The binder covers a surface of the target, a DUF2004 domain-containing protein from Clostridium, that comprises an acidic helix, a β-strand with its adjoining loop, and the C-terminal helix. The binder is a 122-residue nanobody (VHH).

Target sequence: MDNKKIINFLEECDLEDVKDKSFDKSKSIFNFTYYFDDLELESASEYANDECEEEKQSESWYYDYLLPYLTDFAMDNAEDVINDCSEEMDLNYELICYEPSEDNFEHINFLVIFSKEEIENVDDIVFSVQ

Starting nanobody: QVQLVESGGGVVQPGRSLRLSCAASGFTISGSLAGWYRQAPGKQRELVASISADGSSTNYADSVKGRFTISRDNSKNTMYLQMNSLKPEDTAVYYCATLRIFGSRGRLSDHWGQGTQVTVSS

Modelled complex:
Amino acid sequence: MDNKKIINFLEECDLEDVKDKSFDKSKSIFNFTYYFDDLELESASEYANDECEEEKQSESWYYDYLLPYLTDFAMDNAEDVINDCSEEMDLNYELICYEPSEDNFEHINFLVIFSKEEIENVDDIVFSVQ
Amino acid sequence: QVQLVESGGGVVQPGRSLRLSCAASGFTISGSLAGWYRQAPGKQRELVASISADGSSTNYADSVKGRFTISRDNSKNTMYLQMNSLKPEDTAVYYCATLRIFGSRGRLSDHWGQGTQVTVSS
């Protein structure tokens, strides 16, 4: 696998802060970040305001509505890029999304694993590169 | 409040033993992979040992194999690191951590302790 080509693909598709975490030749592993713009954050807030019966900025407003909305949005966009990269390079992938918190939700961090082989023991791989 | 709290660190002479404990509160560790990292001054953080959610599988850094043993007691919501035959190069801040990947889309929840100092010196 050509890690430089993968990095260039991800960066050209606007995934940011791409960092190579690979530890052997069998898998290419990267962290990257999806940053929300102001309109995306406002849309998430409007969704949470509309759906949540609790007060704005309550625990439920964040954890039952705002954060899941943002996470799903970022995952949808990031996975479109990762899927395109995997098809271009003829790779399997596992895409992992770090959970945001009420104190830190203006971006979503990810870890992606690429391999020509099926990817097993995902939990162990992910823990080993933290 | 969700947290991991380490205990059992201290200053010991080479060749001695310490047992670190990591207690979780506000969540249960039974569904999570768990482990210990360490960081010496001016060094990158390194994985020392990990243990699967049910305790059936363990991994160790080469530098600690045969000397350290990781274990967990899910009924006490606690994991442990038994450190035998301690060497000066084991001096570091030790952090416990848990990690769980869940949901249909691969979401990661992790928790980290604040760290406990282990110093091995004569």

All structures and effects described here are computed predictions, and no binding was measured. Numbering is sequential along each chain and follows no antibody scheme. Each variant is built on the best design so far, called the template.

Initially, the nanobody's framework and CDR residues surround target F127 and Q130, while CDR3 pairs with the target backbone at C97 and E99 and reaches the acidic helix at D72, D76 and E79.

## Variant 1: N59R, R105K, R107K, L108V

This variant's predicted binding falls far below that of the template. In CDR3, K105 keeps the salt bridge to target D76 but loses E79, and K107 keeps its bridge to D72 but no longer lies against T71 and E99. Binder V108 retains leucine's strand contacts, and CDR2 position 59 remains peripheral. Lysine may be a poor substitute for arginine's broad guanidinium group here, although the replacements cannot be judged separately. None is kept.

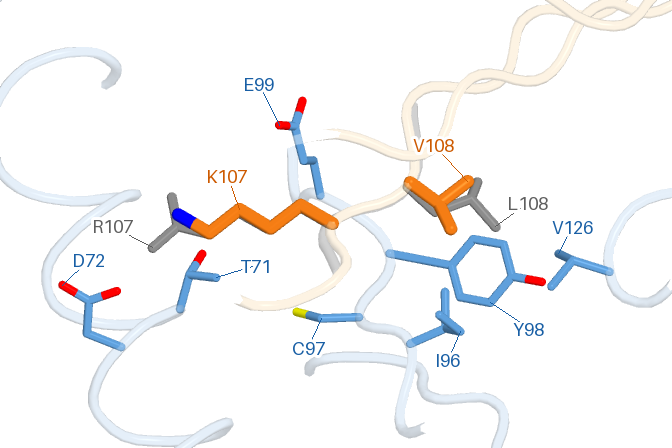
Binder replacements L108V and R107K, with old side chains in gray, new ones in orange, and target T71, D72, I96, C97, Y98, E99 and V126 in blue. Each close-up shows one of several predicted models, with close polar atoms joined by dashes; the text follows the consensus of the predictions, so the two can differ.

## Variant 2: S50L

Following S50L, the complex shows impaired binding in the model. Serine and leucine at this CDR2 position both contact target F127, so the larger side chain gains no new partner, while binder L33 loses contact with target D124. Leucine may crowd its neighbors around the aromatic ring. The template keeps S50.

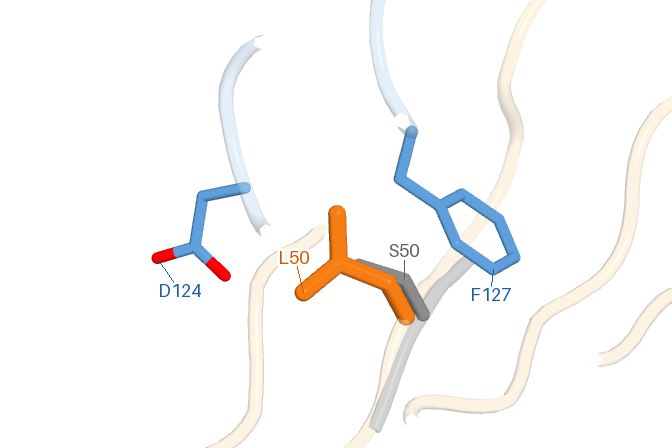
Binder S50L with target D124 and F127.

## Variant 3: L33N, S50G, I101E, R107K

Engineered into the template, these replacements are predicted to loosen binding greatly. The nanobody cannot be placed reliably, so its new contacts are unknown. In the template, binder L33 and S50 touch target F127, and I101 lies against I96, D123 and V126. Losing nonpolar surface and bringing a carboxylate near D123 are plausible causes, but neither is isolated. The template stands.

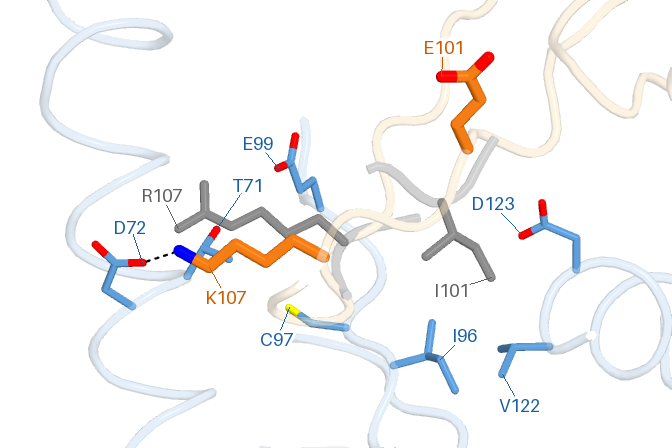
Binder R107K and I101E with target T71, D72, I96, C97, E99, V122 and D123.

## Variant 4: L33I

The L33I variant outperforms the template in predicted binding. This CDR1 residue stays against target D124 and F127 but gives up D123, and framework Y37 gains a hydrogen bond to the backbone of target Q130. The β-branched isomer may let the nanobody settle better on the C-terminal helix. L33I is carried forward into the template.

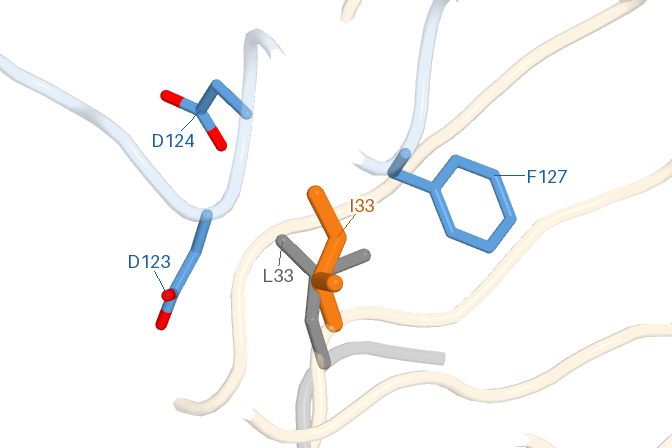
Binder L33I with target D123, D124 and F127.

## Variant 5: G35I

Following G35I, the complex shows severely impaired predicted binding. Glycine at this CDR1 position only grazes target F127, whereas isoleucine contacts Q130. Binder Y37 loses both its packing and its hydrogen bond with F127, and I33 separates from target D124. Glycine probably leaves room for F127 that a bulky side chain takes away. G35 is retained.

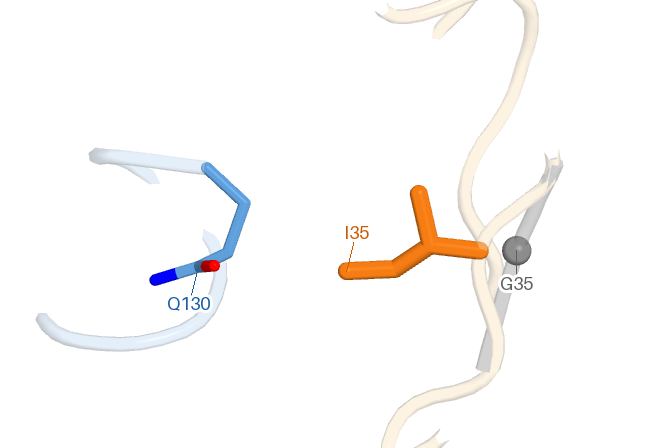
Binder G35I with target Q130, the old binder superimposed on the new pose.

## Variant 6: F102Y, R107F, S109N, D110L

Introduced together, these CDR3 replacements tighten predicted binding. Binder Y102 adds a hydrogen bond to its packing against target E99. N109 also touches and hydrogen-bonds to E99, where serine had no stable contact. R107, which forms a salt bridge with E99 in the current template, gives way to a phenylalanine resting on target C97. Position 110 stays at the margin, near target Y98 and Q130.

Neutral donors around the E99 carboxylate, with added nonpolar contact on the strand, may more than repay the lost salt bridge. The gain belongs to the set, and all four replacements enter the template.

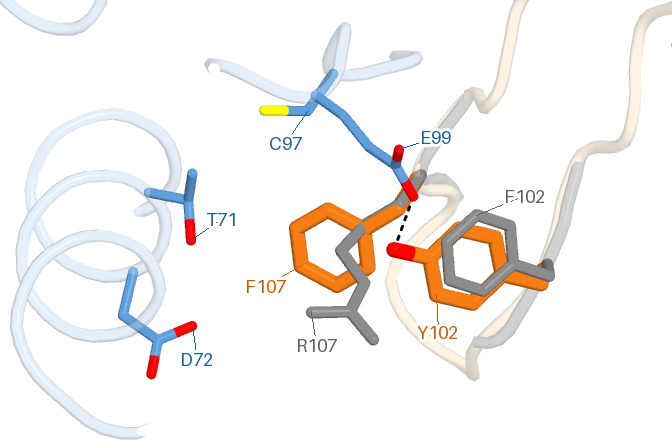
Binder R107F and F102Y with target T71, D72, C97 and E99.

## Variant 7: G35S, A97G, Y102F, F107Y

This variant's modelled binding underperforms the template by a wide margin. Binder S35 now presses on target F127, while G97 largely loses the contact that alanine made with it. F102 lacks the hydroxyl that bonded to target E99, although Y107 gains a hydrogen bond to D72. Elsewhere, binder Y37 loses its hydrogen bond to Q130, L47 its contact with S128, and R105 a salt bridge that it makes with D72 in the template. A reshaped F127 pocket and a weaker hold on E99 could both contribute. The set is discarded.

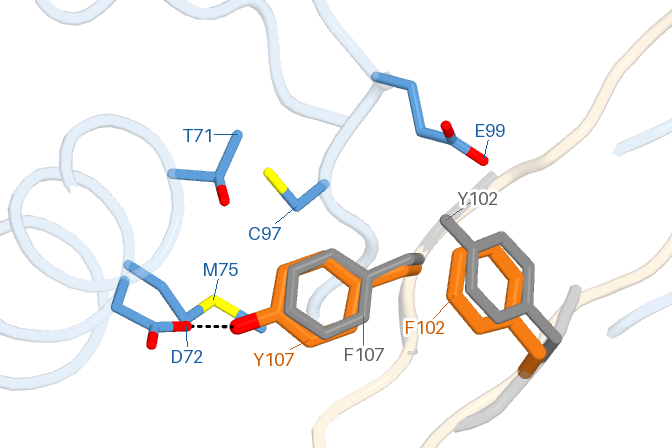
Binder F107Y and Y102F with target T71, D72, M75, C97 and E99.

## Variant 8: G106L

Following G106L, predicted binding is essentially unchanged. The backbone hydrogen bond from this CDR3 position to target C97 persists, and leucine adds contact with I96 without evident benefit. The position appears to act mainly through its backbone, and the template keeps glycine.

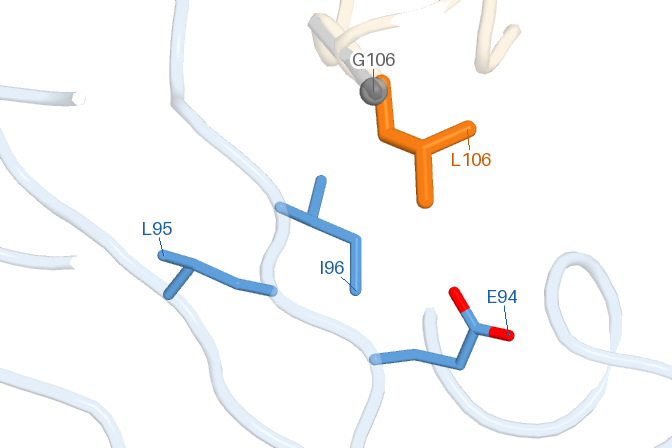
Binder G106L with target E94, L95 and I96.

## Variant 9: I33Y

Engineered into the template, I33Y preserves predicted binding. Tyrosine keeps the contacts with target D124 and F127, reaches D123 and hydrogen-bonds to D124, while binder L99 loses contact with target Q130. The gains may be offset by that loss or by the cost of desolvating the aspartate. I33 stays.

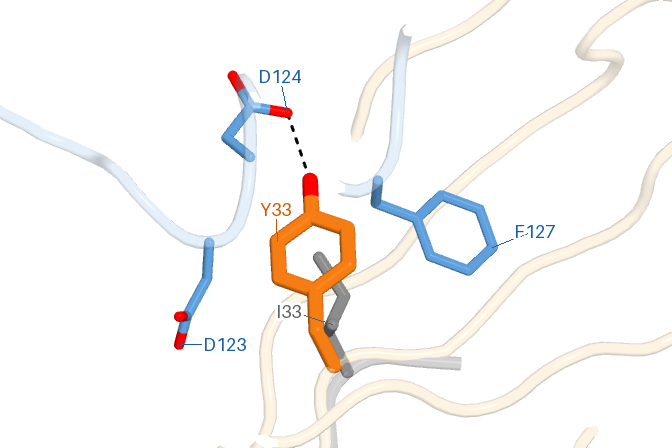
Binder I33Y with target D123, D124 and F127.

## Variant 10: I33L, A34V, Y102S, L110D

This variant is expected to bind far less well than the template. Binder S102 makes no stable target contact, and N109 also lets go of E99. L33 recovers its original contacts, while positions 34 and 110 remain marginal. Loss of the interactions around target E99 is a likely cause, but the variant also reverses the favorable L33I and returns a negative charge to the edge of an acidic target. The template is unchanged.

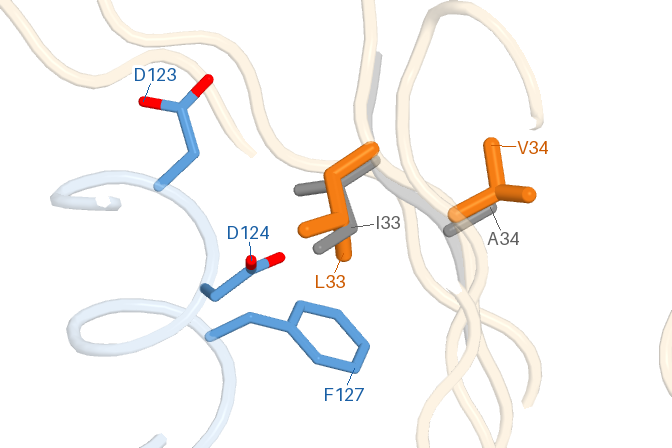
Binder I33L and A34V with target D123, D124 and F127.

## Variant 11: I101S

Following I101S, the complex shows greatly impaired computed binding. Isoleucine at this CDR3 position spans the target's strand and C-terminal helix, touching I96, D123 and V126. Serine trades that packing for hydrogen bonds to D123. Binder L108 also loses its backbone hydrogen bond to target E99, and N109 detaches from the same residue.

New contacts from binder L99 to D123 and L108 to V126 do not compensate. The isoleucine, which is retained, probably both covers a hydrophobic patch and positions the rest of the loop.

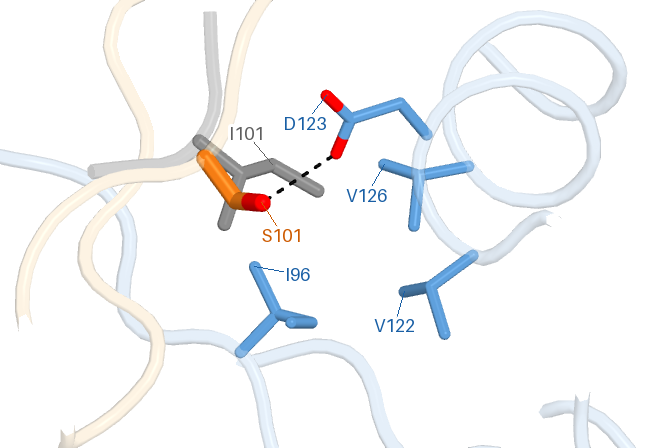
Binder I101S with target I96, V122, D123 and V126.

## Variant 12: S50M

Placed in the template, S50M leaves predicted binding about the same. Methionine maintains contact with target F127 and extends to D124. Its flexible, unbranched chain may fit where leucine was unfavorable, although leucine was tested on an earlier template. S50 is kept.

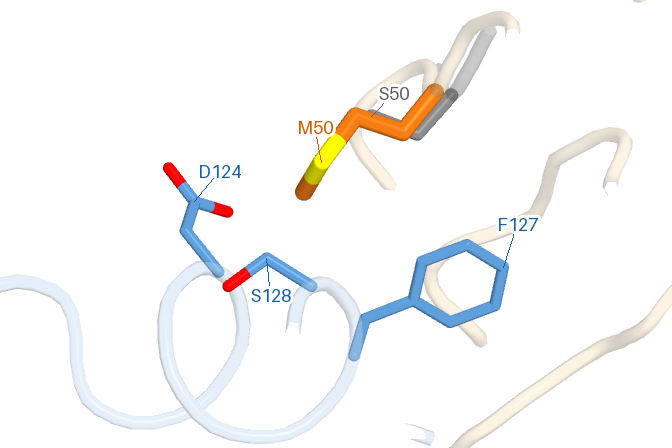
Binder S50M with target D124, F127 and S128.

## Variant 13: A97S

The A97S variant's predicted binding parallels that of the template. At the base of CDR3, serine lies against target F127 as alanine does, and binder L110 gains contact with target Y98. Small size may matter more here than the absence of a hydroxyl. The replacement is not adopted.

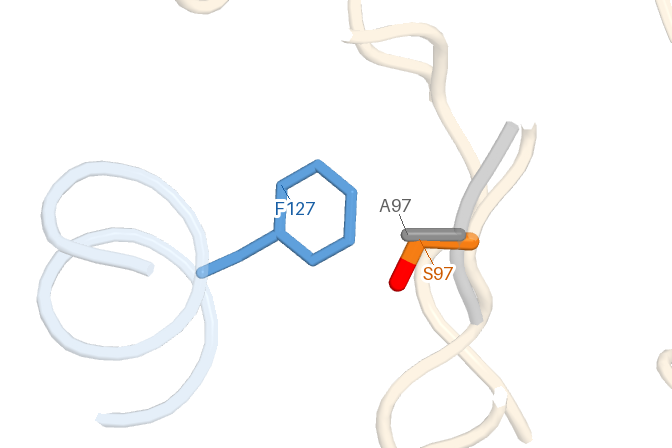
Binder A97S with target F127.

## Variant 14: T98H

Following T98H, the modelled complex shows no appreciable change in binding. Threonine at this CDR3 position only brushes target F127, and histidine has no persistent target contact. Binder R105 loses its salt bridge to target D72, which suggests that this particular bridge is dispensable. T98 remains.

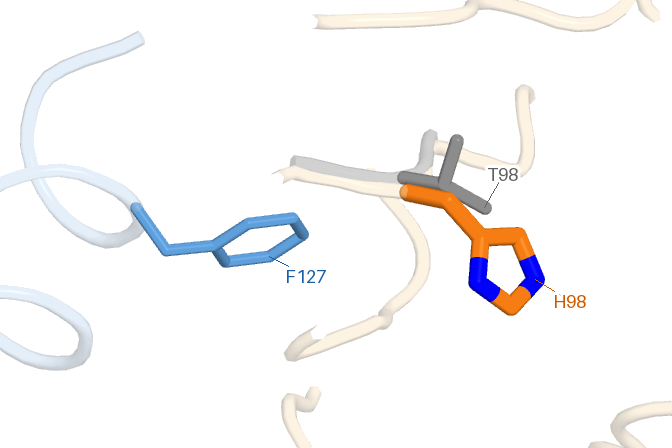
Binder T98H with target F127.

## Variant 15: A34M

Engineered into the template, A34M preserves predicted binding. Both side chains at this CDR1 position have only glancing contact with target F127, consistent with a minor role at the interface. The template keeps A34.

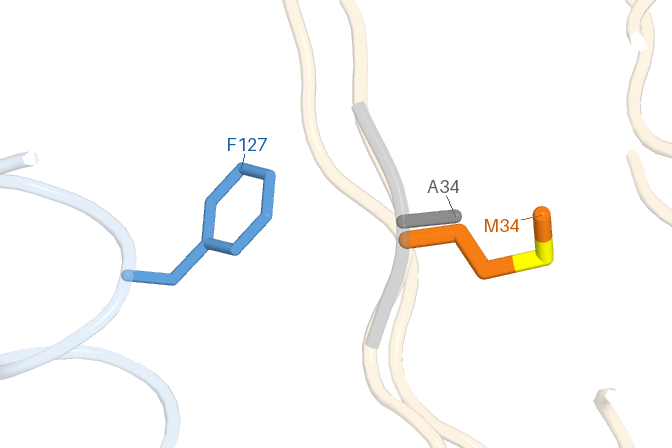
Binder A34M with target F127.

## Final design

The best design is variant 6, which carries L33I, F102Y, R107F, S109N and D110L. It is predicted to bind far better than the starting nanobody, and its interface is modelled with confidence.

Final sequence: QVQLVESGGGVVQPGRSLRLSCAASGFTISGSIAGWYRQAPGKQRELVASISADGSSTNYADSVKGRFTISRDNSKNTMYLQMNSLKPEDTAVYYCATLRIYGSRGFLNLHWGQGTQVTVSS

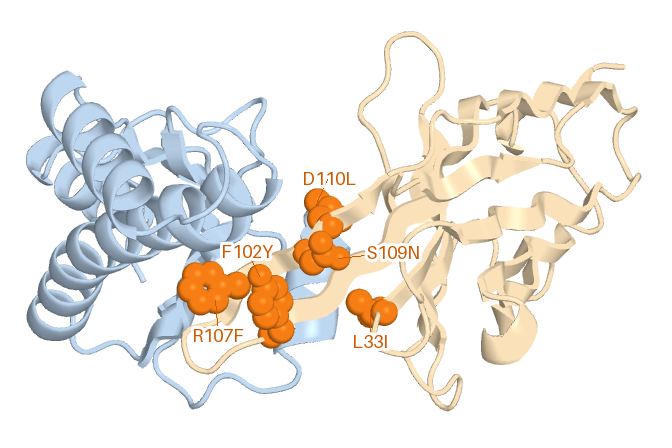
The whole final complex, with the target in pale blue, the binder in pale orange and side chains that differ from the start as orange spheres.

## What the target favors

The predictions favor a close-fitting, largely nonpolar pocket for target F127, formed by binder I33, Y37, L47, S50, A97 and L99, with Y37, R45 and W112 holding the terminal Q130. Isoleucine is preferred to leucine at position 33, and tyrosine does about as well as isoleucine. Position 35 is best left as glycine, position 97 accepts alanine or serine, and position 50 accepts serine or methionine.

Along the target strand, the models favor a hydrophobic side chain at binder position 101 and backbone pairing through positions 106 and 108. They also favor the combination of hydrogen-bond donors Y102 and N109 at target E99 with nonpolar F107 and L110, though the individual contributions are unresolved. Binder R105 supplies the positive charge facing the acidic helix.

The clearest changes to avoid are bulk at position 35, leucine at 50 and a small polar residue at 101. Combinations that remove the tyrosine at 102, or put lysine in place of the CDR3 arginines, are also disfavored. Added contacts at positions 33, 50 and 106 bring no predicted gain on their own.